Engineer: The target is a HIT domain-containing protein from Actinomycetes: MRVQVWEDPHWRMTTALLGEVPGFSFLEPKRHIRYLHELDGAEATTFGAVLAECMCAVKQATDAELVYVYVFGGSFDHLHVHLAPHHEGGALNDSMIKGEVVETELDSGAIVQTSEDFPLRPEVEMRKVADLIRGSWDSQPAGSSPEHPESASGEVETRSAAIGSAGHTRLRRITVSYTRGP

The starting design is a 93-residue minibinder: SEVEAMYKVLYKLNERLKSMLAKGDKEGLDPLMEKIEGYEQELKDKGFMEELISRFFTQMKASVEEAQKHPEKFAELIKLMIGQVRFMVNELQ

Structure prediction before any mutation:
């Protein structure tokens, strides 16, 4: 569940329609490249400029304080560079890129993993932000536009509650806090 | 891509689980298990069965089995499964 918001001859960017973070985006090369260290050719030459431009588009559309950039290991067959907009106190908390992971033991003895810190956002909200990101290229002349940031920031303010672990008494709860990713 | 296929599954599961919770639909547990097994098989057939994805399906099936055996915990276990979907969405981001 992603929508394409931008492309050029070598790259494309898609934005998530399912997730905790509106504007969470994925930059990927059009050529099949599995790992970041295998980047070469035109993709290697253009990567820095493309990344910076995409980060700017995401930052402006979401009014984020930061856009985190990361690549997770070889679990996936094609390179995805993640662009995650962050607001202080948002779904990407100070010590983790993502919310707290909670482990719960079932009566069967199975352990299941949950995230309860931040709700998944409505698709309409996710799509609205994706449309704002896309619009940063469609309407932009060569050079900056003074009208652009005010409209984007007014629509993107989202709230996520930071919820500590709390259990109902019917299931045994094991609360674990750790940093996800590398 | 594998991530796109998994996101689609997670979206469908989330919508079904929310509907089951709102309606108290305990009879939906057997159809839910069938859907989970079907999604798992679809991803296997596409060669998208990695450790993280395999673990998700194993845990989801365990939660459905728990709910089938303990109808008095239905609402609690559906909420737990919604949290399991959230976890997986976050791991794919």
């Amino acid at each position: 569940m992603r929508v394409q918001v931008w492309e050029d001859p070598h790259w494309r960017m898609t934005t998530a329609l399912l997730g905790e973070v509106p504007g969470f985006s994925f930059l990927e090369p059009k050529r099949h490249i599995r790992y970041l260290h295998e980047l070469d050719g035109a993709e290697a030459t253009t990567f820095g400029a493309v990344l910076a431009e995409c980060m700017c588009a995401v930052k402006q559309a979401t009014d984020a304080e930061l856009v985190y950039v990361y690549v997770f290991g070889g679990s996936f067959d094609h390179l995805h560079v993640h662009l995650a907009p962050h607001h202080e106190g948002g779904a990407l908390n100070d010590s983790m890129i993502k919310g707290e992971v909670v482990e719960t033991e079932l009566d069967s003895g199975a352990i299941v993993q949950t995230s309860e810190d931040f709700p998944l956002r409505p698709e309409v909200e996710m799509r609205k932000v994706a449309d704002l990101i896309r619009g940063s290229w469609d309407s932009q002349p060569a050079g900056s536009s003074p009208e652009h940031p005010e409209s984007a920031s007014g629509e993107v303010e989202t709230r996520s509650a930071a919820i500590g672990s709390a259990g109902h008494t019917r299931l045994r709860r094991i609360t674990v806090s750790y940093t996800r990713g590398p | 891509s594998e991530v796109e296929a998994m996101y689609k599954v997670l979206y469908k599961l989330n919508e079904r689980l929310k509907s089951m919770l709102a309606k108290g639909d305990k009879e939906g547990l057997d159809p839910l298990m069938e859907k989970i097994e079907g999604y798992e098989q679809e991803l296997k057939d596409k060669g998208f069965m990695e450790e993280l994805i395999s673990r998700f399906f194993t845990q989801m099936k365990a939660s459905v089995e728990e709910a089938q055996k303990h109808p008095e915990k239905f609402a609690e276990l559906i909420k737990l499964m919604i949290g399991q979907v959230r976890f997986m969405v976050n791991e794919l981001q």

How does it sit?

Analyst: All structures and outcomes here are computed predictions, with nothing measured in a lab. Binder helix 4 lies along the target's V112 to S115 stretch and reaches its L18, E20 and L120. Helix 3 meets target L106, D107, V112 and Q113, while helix 1 touches target M1, L18, F76 and E123.

Engineer: Take I82→L/N90→R, in helix 4. I82 has no steady target contact, and N90 hydrogen-bonds to target E20 and S115. What happens?

Analyst: This mutant is predicted to improve binding, and both substitutions carry forward. L82 makes no lasting contact, but R90 forms a salt bridge with target E20 and a hydrogen bond to the K98 backbone. Pairing a long, positive side chain with that acid probably explains the gain.

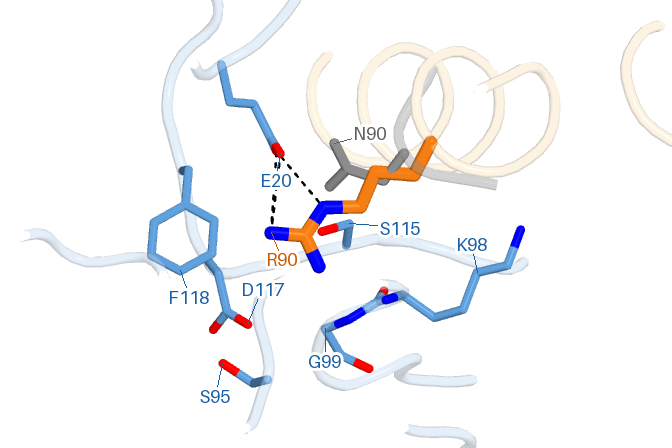
N90→R near target E20, K98 and S115, with the old side chain gray, the new one orange and target residues blue. These views use one predicted model apiece and draw its polar contacts as dashes; some don't hold up in repeat predictions, and the text doesn't count them.

Engineer: What about L80→Q/Q93→A? L80, in helix 4, rests on target T104, V112 and T114, and the terminal Q93 on target F24 and F26.

Analyst: The pair is predicted to impair binding and is dropped. Q80 keeps only target V112, and A93 just grazes target H82. Both positions lose packing, so either could be responsible.

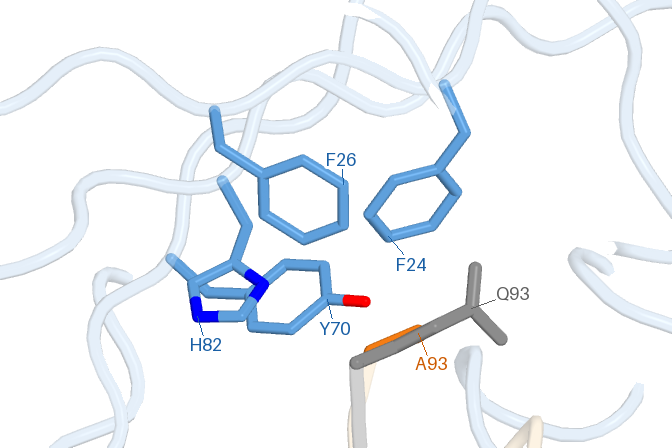
Q93→A beside target F24, F26 and H82.

Engineer: And Y11→L/L80→Q/R86→F/R90→V? Besides positions 80 and 90, this changes helix 1's Y11, against target M1, L18 and E123, and helix 4's R86, against target S115, P119 and L120.

Analyst: It is predicted to impair binding severely and is discarded. No reliable bound arrangement emerges. Losing the salt bridge to target E20 and the leucine's packing may contribute, but the four effects can't be separated.

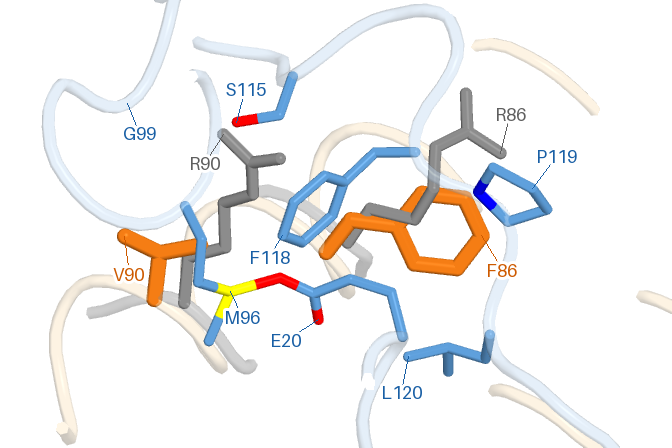
R86→F/R90→V among target E20, S115, P119 and L120.

Engineer: In helix 4, E91 pairs with target K98 and L92 leans on target F76. What does E91→T/L92→I do?

Analyst: Predicted binding hardly moves, so neither is kept. T91 has no steady partner and I92 only brushes target R2, suggesting that the original contacts contribute little.

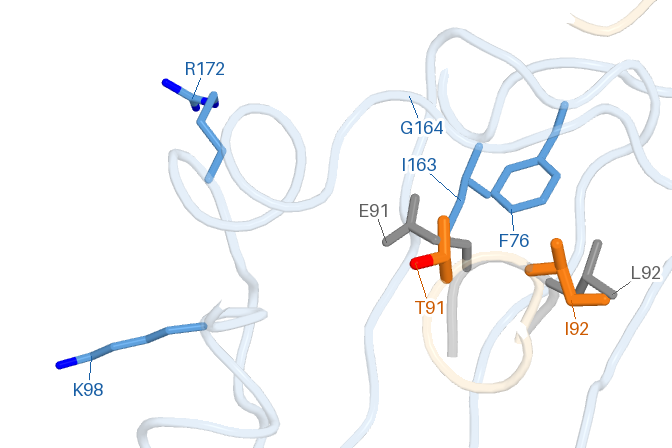
E91→T/L92→I with target F76 and K98.

Engineer: V3→L/L80→Y changes helix 1's contact with target F76 and the leucine over target V112. How does it fare?

Analyst: It is predicted to impair binding sharply, and both are left behind. The binder can't be placed with confidence. Tyrosine may be too bulky against that target strand, though V3→L could also matter.

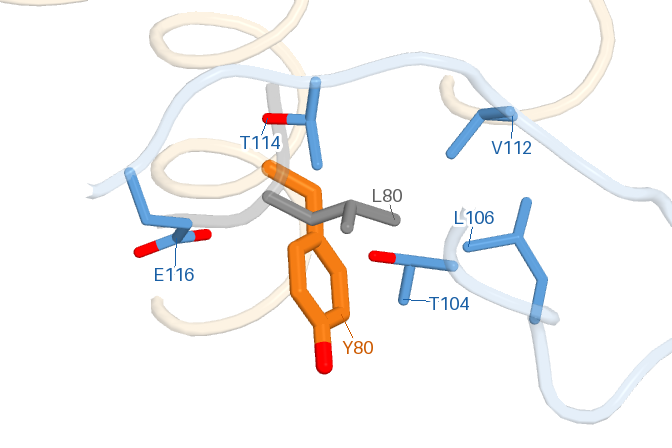
L80→Y by target T104, V112 and T114.

Engineer: How about Y7→F/R86→W? Y7, in helix 1, touches target M1, R2 and L18, and R86 hydrogen-bonds to the target's S115 backbone.

Analyst: Binding is predicted to stay about level, and the pair isn't adopted. F7 only skims the same partners, while W86 lies against target E116, F118, P119 and L120. Position 86 apparently can do without a positive charge, though gains and losses might cancel.

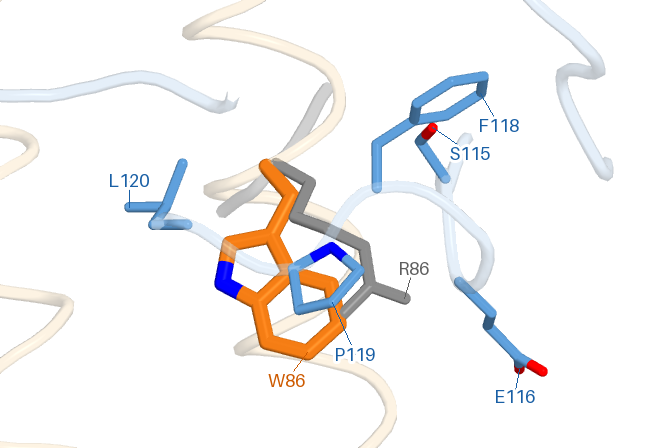
R86→W alongside target E116, F118, P119 and L120.

Engineer: And K8→S/H70→N? K8, in helix 1, grazes target M1, and the loop residue H70 grazes target D107.

Analyst: No real change in binding is predicted, so the best design so far stands. Both contacts stay faint, probably too peripheral to matter. Binder R90 adds a hydrogen bond to the target's E100 backbone without evident benefit.

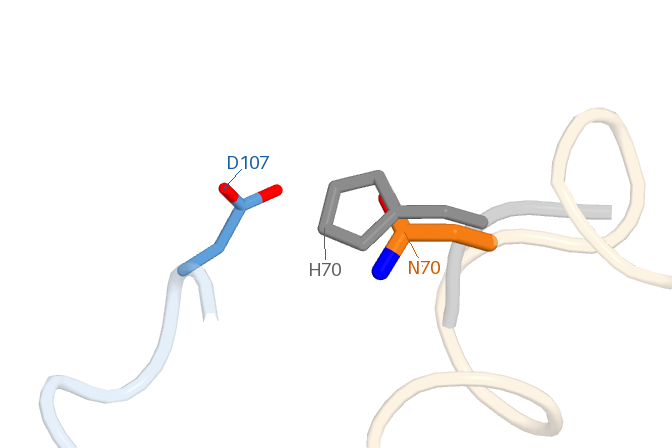
H70→N next to target D107.

Engineer: Consider E50→Q/L80→Y/R90→V/L92→F. E50, in a loop, brushes target S75, while the other three contact target V112, E20 and F76, respectively.

Analyst: This combination is predicted to impair binding greatly and is set aside. There is no trustworthy pose to inspect. Valine cannot make arginine's salt bridge and the aromatic rings may crowd the interface, but no single cause is isolated.

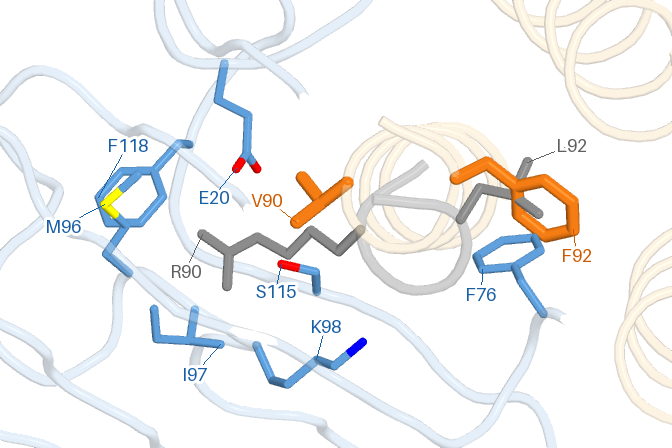
R90→V/L92→F with target E20, F76 and K98.

Engineer: What of E4→P/E50→G/S63→E/L92→A? E4 lightly touches target M1 and R2, and helix 3's S63 target L106 and V112. E50 and L92 sit as before.

Analyst: Predicted binding is far weaker, and none is retained. Without a dependable complex, contacts can't explain why. Proline might disturb helix 1, or glutamate might sit poorly beside the hydrophobic target residues.

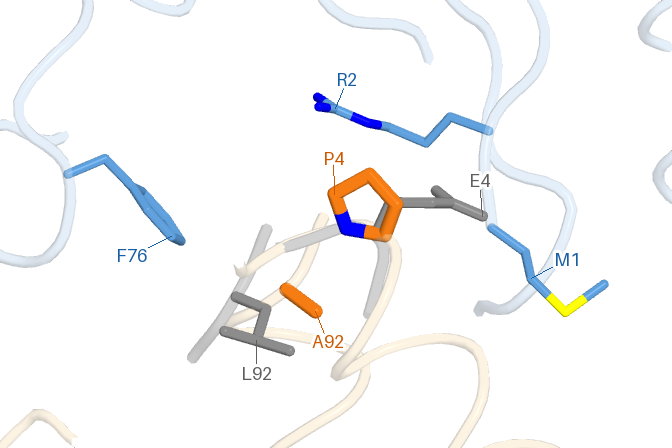
E4→P/L92→A near target M1, R2 and F76.

Engineer: R90→N/Q93→H restores the starting asparagine opposite target E20 and changes the glutamine on target F24 and F26. What follows?

Analyst: It is predicted to impair binding, so R90 and Q93 stay. N90 hydrogen-bonds to target S115, while H93 touches target F26 and bonds through its backbone to target H82. The missing salt bridge is a likely cause, consistent with the first mutant, although histidine may share the blame.

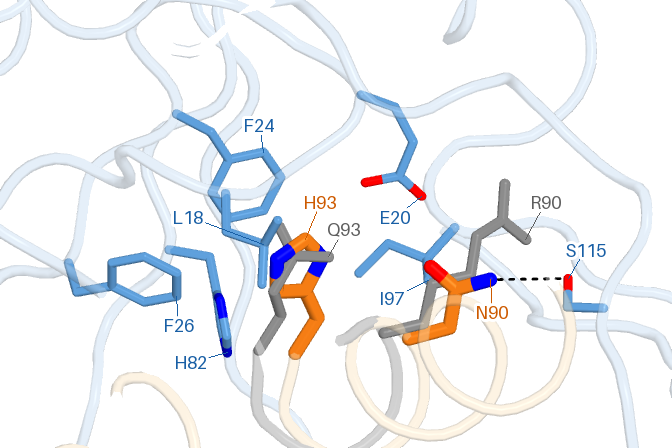
R90→N/Q93→H among target E20, F26, H82 and S115.

Engineer: And E66→I/Q93→A? E66, in helix 3, touches target L106 and bonds to the D107 backbone, close to that residue's like charge. Q93 still meets the two phenylalanines.

Analyst: These substitutions are predicted to impair binding and aren't kept. I66 contacts target L106 and S108, and A93's backbone bonds to target H82. Any relief from repulsion seems outweighed by losing E66's hydrogen bond, Q93's packing, or both.

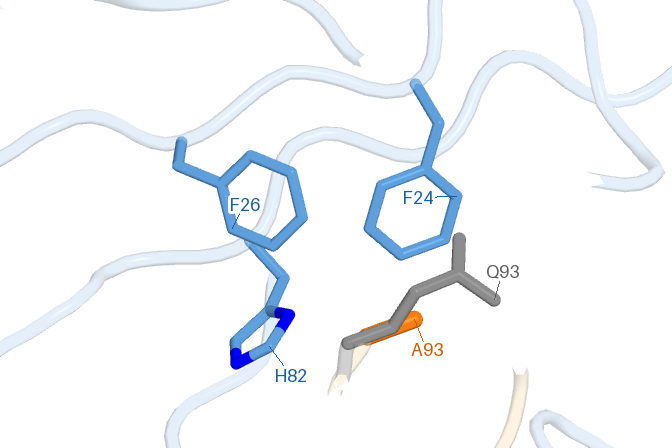
Q93→A with target F24, F26 and H82.

Engineer: K8→W/E50→Y puts aromatic rings where the binder scarcely reaches target M1 and S75. What is the result?

Analyst: Predicted binding is much the same, and neither carries forward. W8 remains marginal, while Y50 settles against target S75 and F76. Extra packing there appears to be worth little.

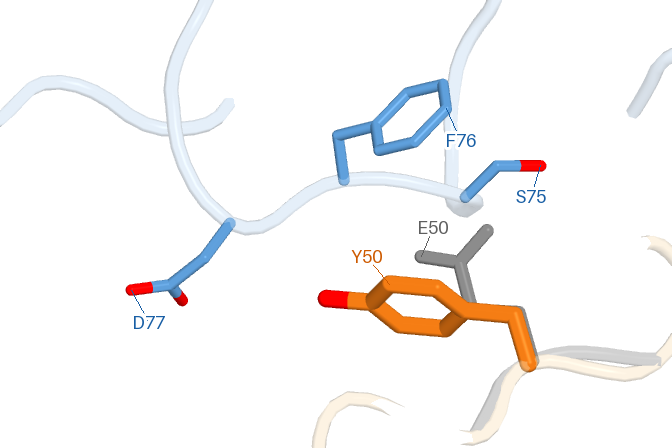
E50→Y beside target S75, F76 and D77.

Engineer: What about V3→I/K8→E, where helix 1 rests on target F76 and skims target M1?

Analyst: It leaves predicted binding essentially unchanged and isn't adopted. I3 reaches target R2 and H80 as well as F76, while E8 still hardly meets M1. Again, added contact around target F76 seems to bring no advantage.

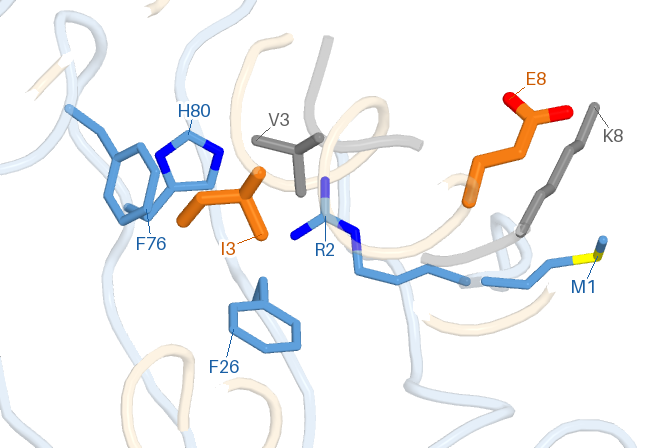
V3→I/K8→E near target M1, R2, F76 and H80.

Engineer: And H70→N/L92→M, at the light contact with target D107 and the packing against target F76?

Analyst: The predicted effect on binding is neutral, so the best design so far remains. Each new residue reproduces the old contact, with methionine plausibly serving as a similar hydrophobic surface to leucine.

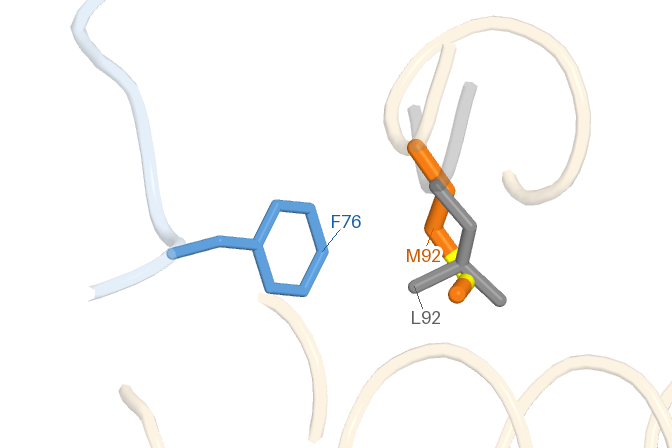
L92→M next to target F76.

Engineer: Take Y11→K/E66→D/K73→E/K79→E. Y11 touches target M1, L18 and E123. E66 lies by target D107, with which loop residue K73 forms a salt bridge. K79, in helix 4, has no steady partner.

Analyst: Together they are predicted to improve binding, and all four carry forward. K11 forms a salt bridge with target E123. D66 keeps the bond to the target's D107 backbone, and both D66 and E73 pair with target R170, while E79 stays free. Better charge matching is the likely reason, though no substitution can be credited alone.

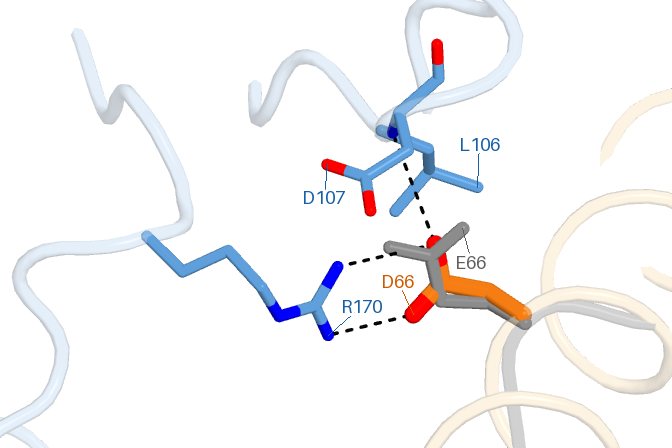
E66→D with target L106, D107 and R170.

Engineer: How does K18→E/R86→V compare? K18, in helix 1, makes no lasting target contact. R86 still bonds to the target's S115 backbone and touches its P119 and L120.

Analyst: This mutant is predicted to improve binding and becomes the best design so far. V86 nestles against target E20 and L120, binder K11 gains contact with target L18, and binder E18 has no steady partner. A compact hydrophobic side chain may fit well here, but the more negative overall charge could also contribute.

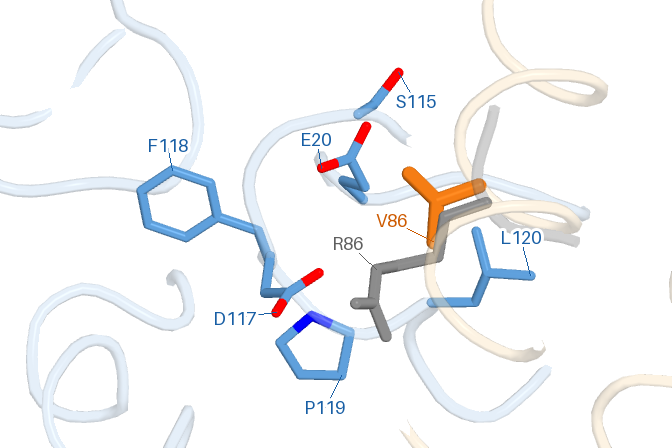
R86→V among target E20, S115, P119 and L120.

Engineer: And A62→M/V89→A? A62, in helix 3, just reaches target L106 and A110, and V89, in helix 4, sits on target L18 and L120.

Analyst: The pair is predicted to impair binding heavily and is rejected. No convincing pose remains. Alanine may leave a gap between the target leucines, methionine may crowd the strands opposite helix 3, or both.

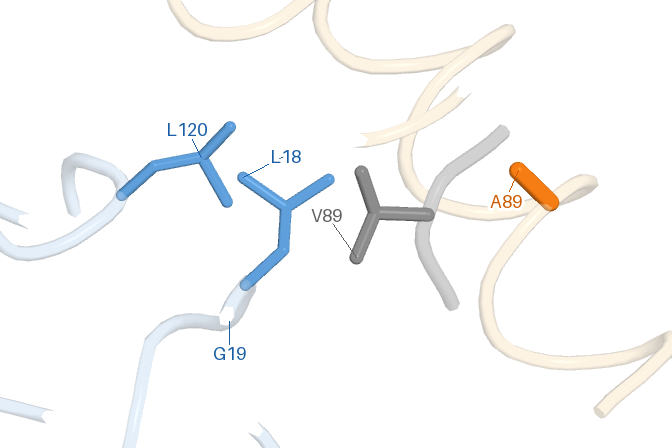
V89→A by target L18, G19 and L120.

Engineer: Which design is best overall?

Analyst: The one carrying Y11→K/K18→E/E66→D/K73→E/K79→E/I82→L/R86→V/N90→R. It is predicted to bind far better than the start, with a confidently modelled interface.

Its sequence is: SEVEAMYKVLKKLNERLESMLAKGDKEGLDPLMEKIEGYEQELKDKGFMEELISRFFTQMKASVEDAQKHPEEFAELIELMLGQVVFMVRELQ

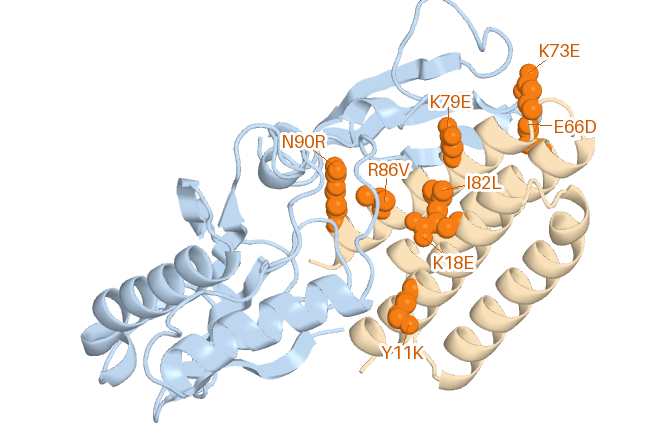
The final complex, with the target pale blue, the binder pale orange and side chains that differ from the start as orange spheres.

Engineer: So what does this target want from a binder?

Analyst: The predictions favor an interface carried by helix 4. Hydrophobic L80 and F87 cover the target strands around V112 and T114, and V86 and V89 meet target L120. Binder G83 makes a backbone hydrogen bond with target S115, and helix 3's Q59 bonds to target Q113, though no mutant tests Q59, G83 or F87.

Around that core, they favor complementary charges: arginine at binder position 90 for target E20, lysine at 11 for target E123, and acids at 66 and 73 for target R170. Binder positions 8 and 70 look tolerant, and extra packing near target F76 offers little.

They argue against glutamine or tyrosine at binder position 80, giving up R90 or Q93, and enlarging A62 while shrinking V89. Proline in helix 1 is also suspect. Since every mutant combines substitutions, each preference for a single position remains an inference.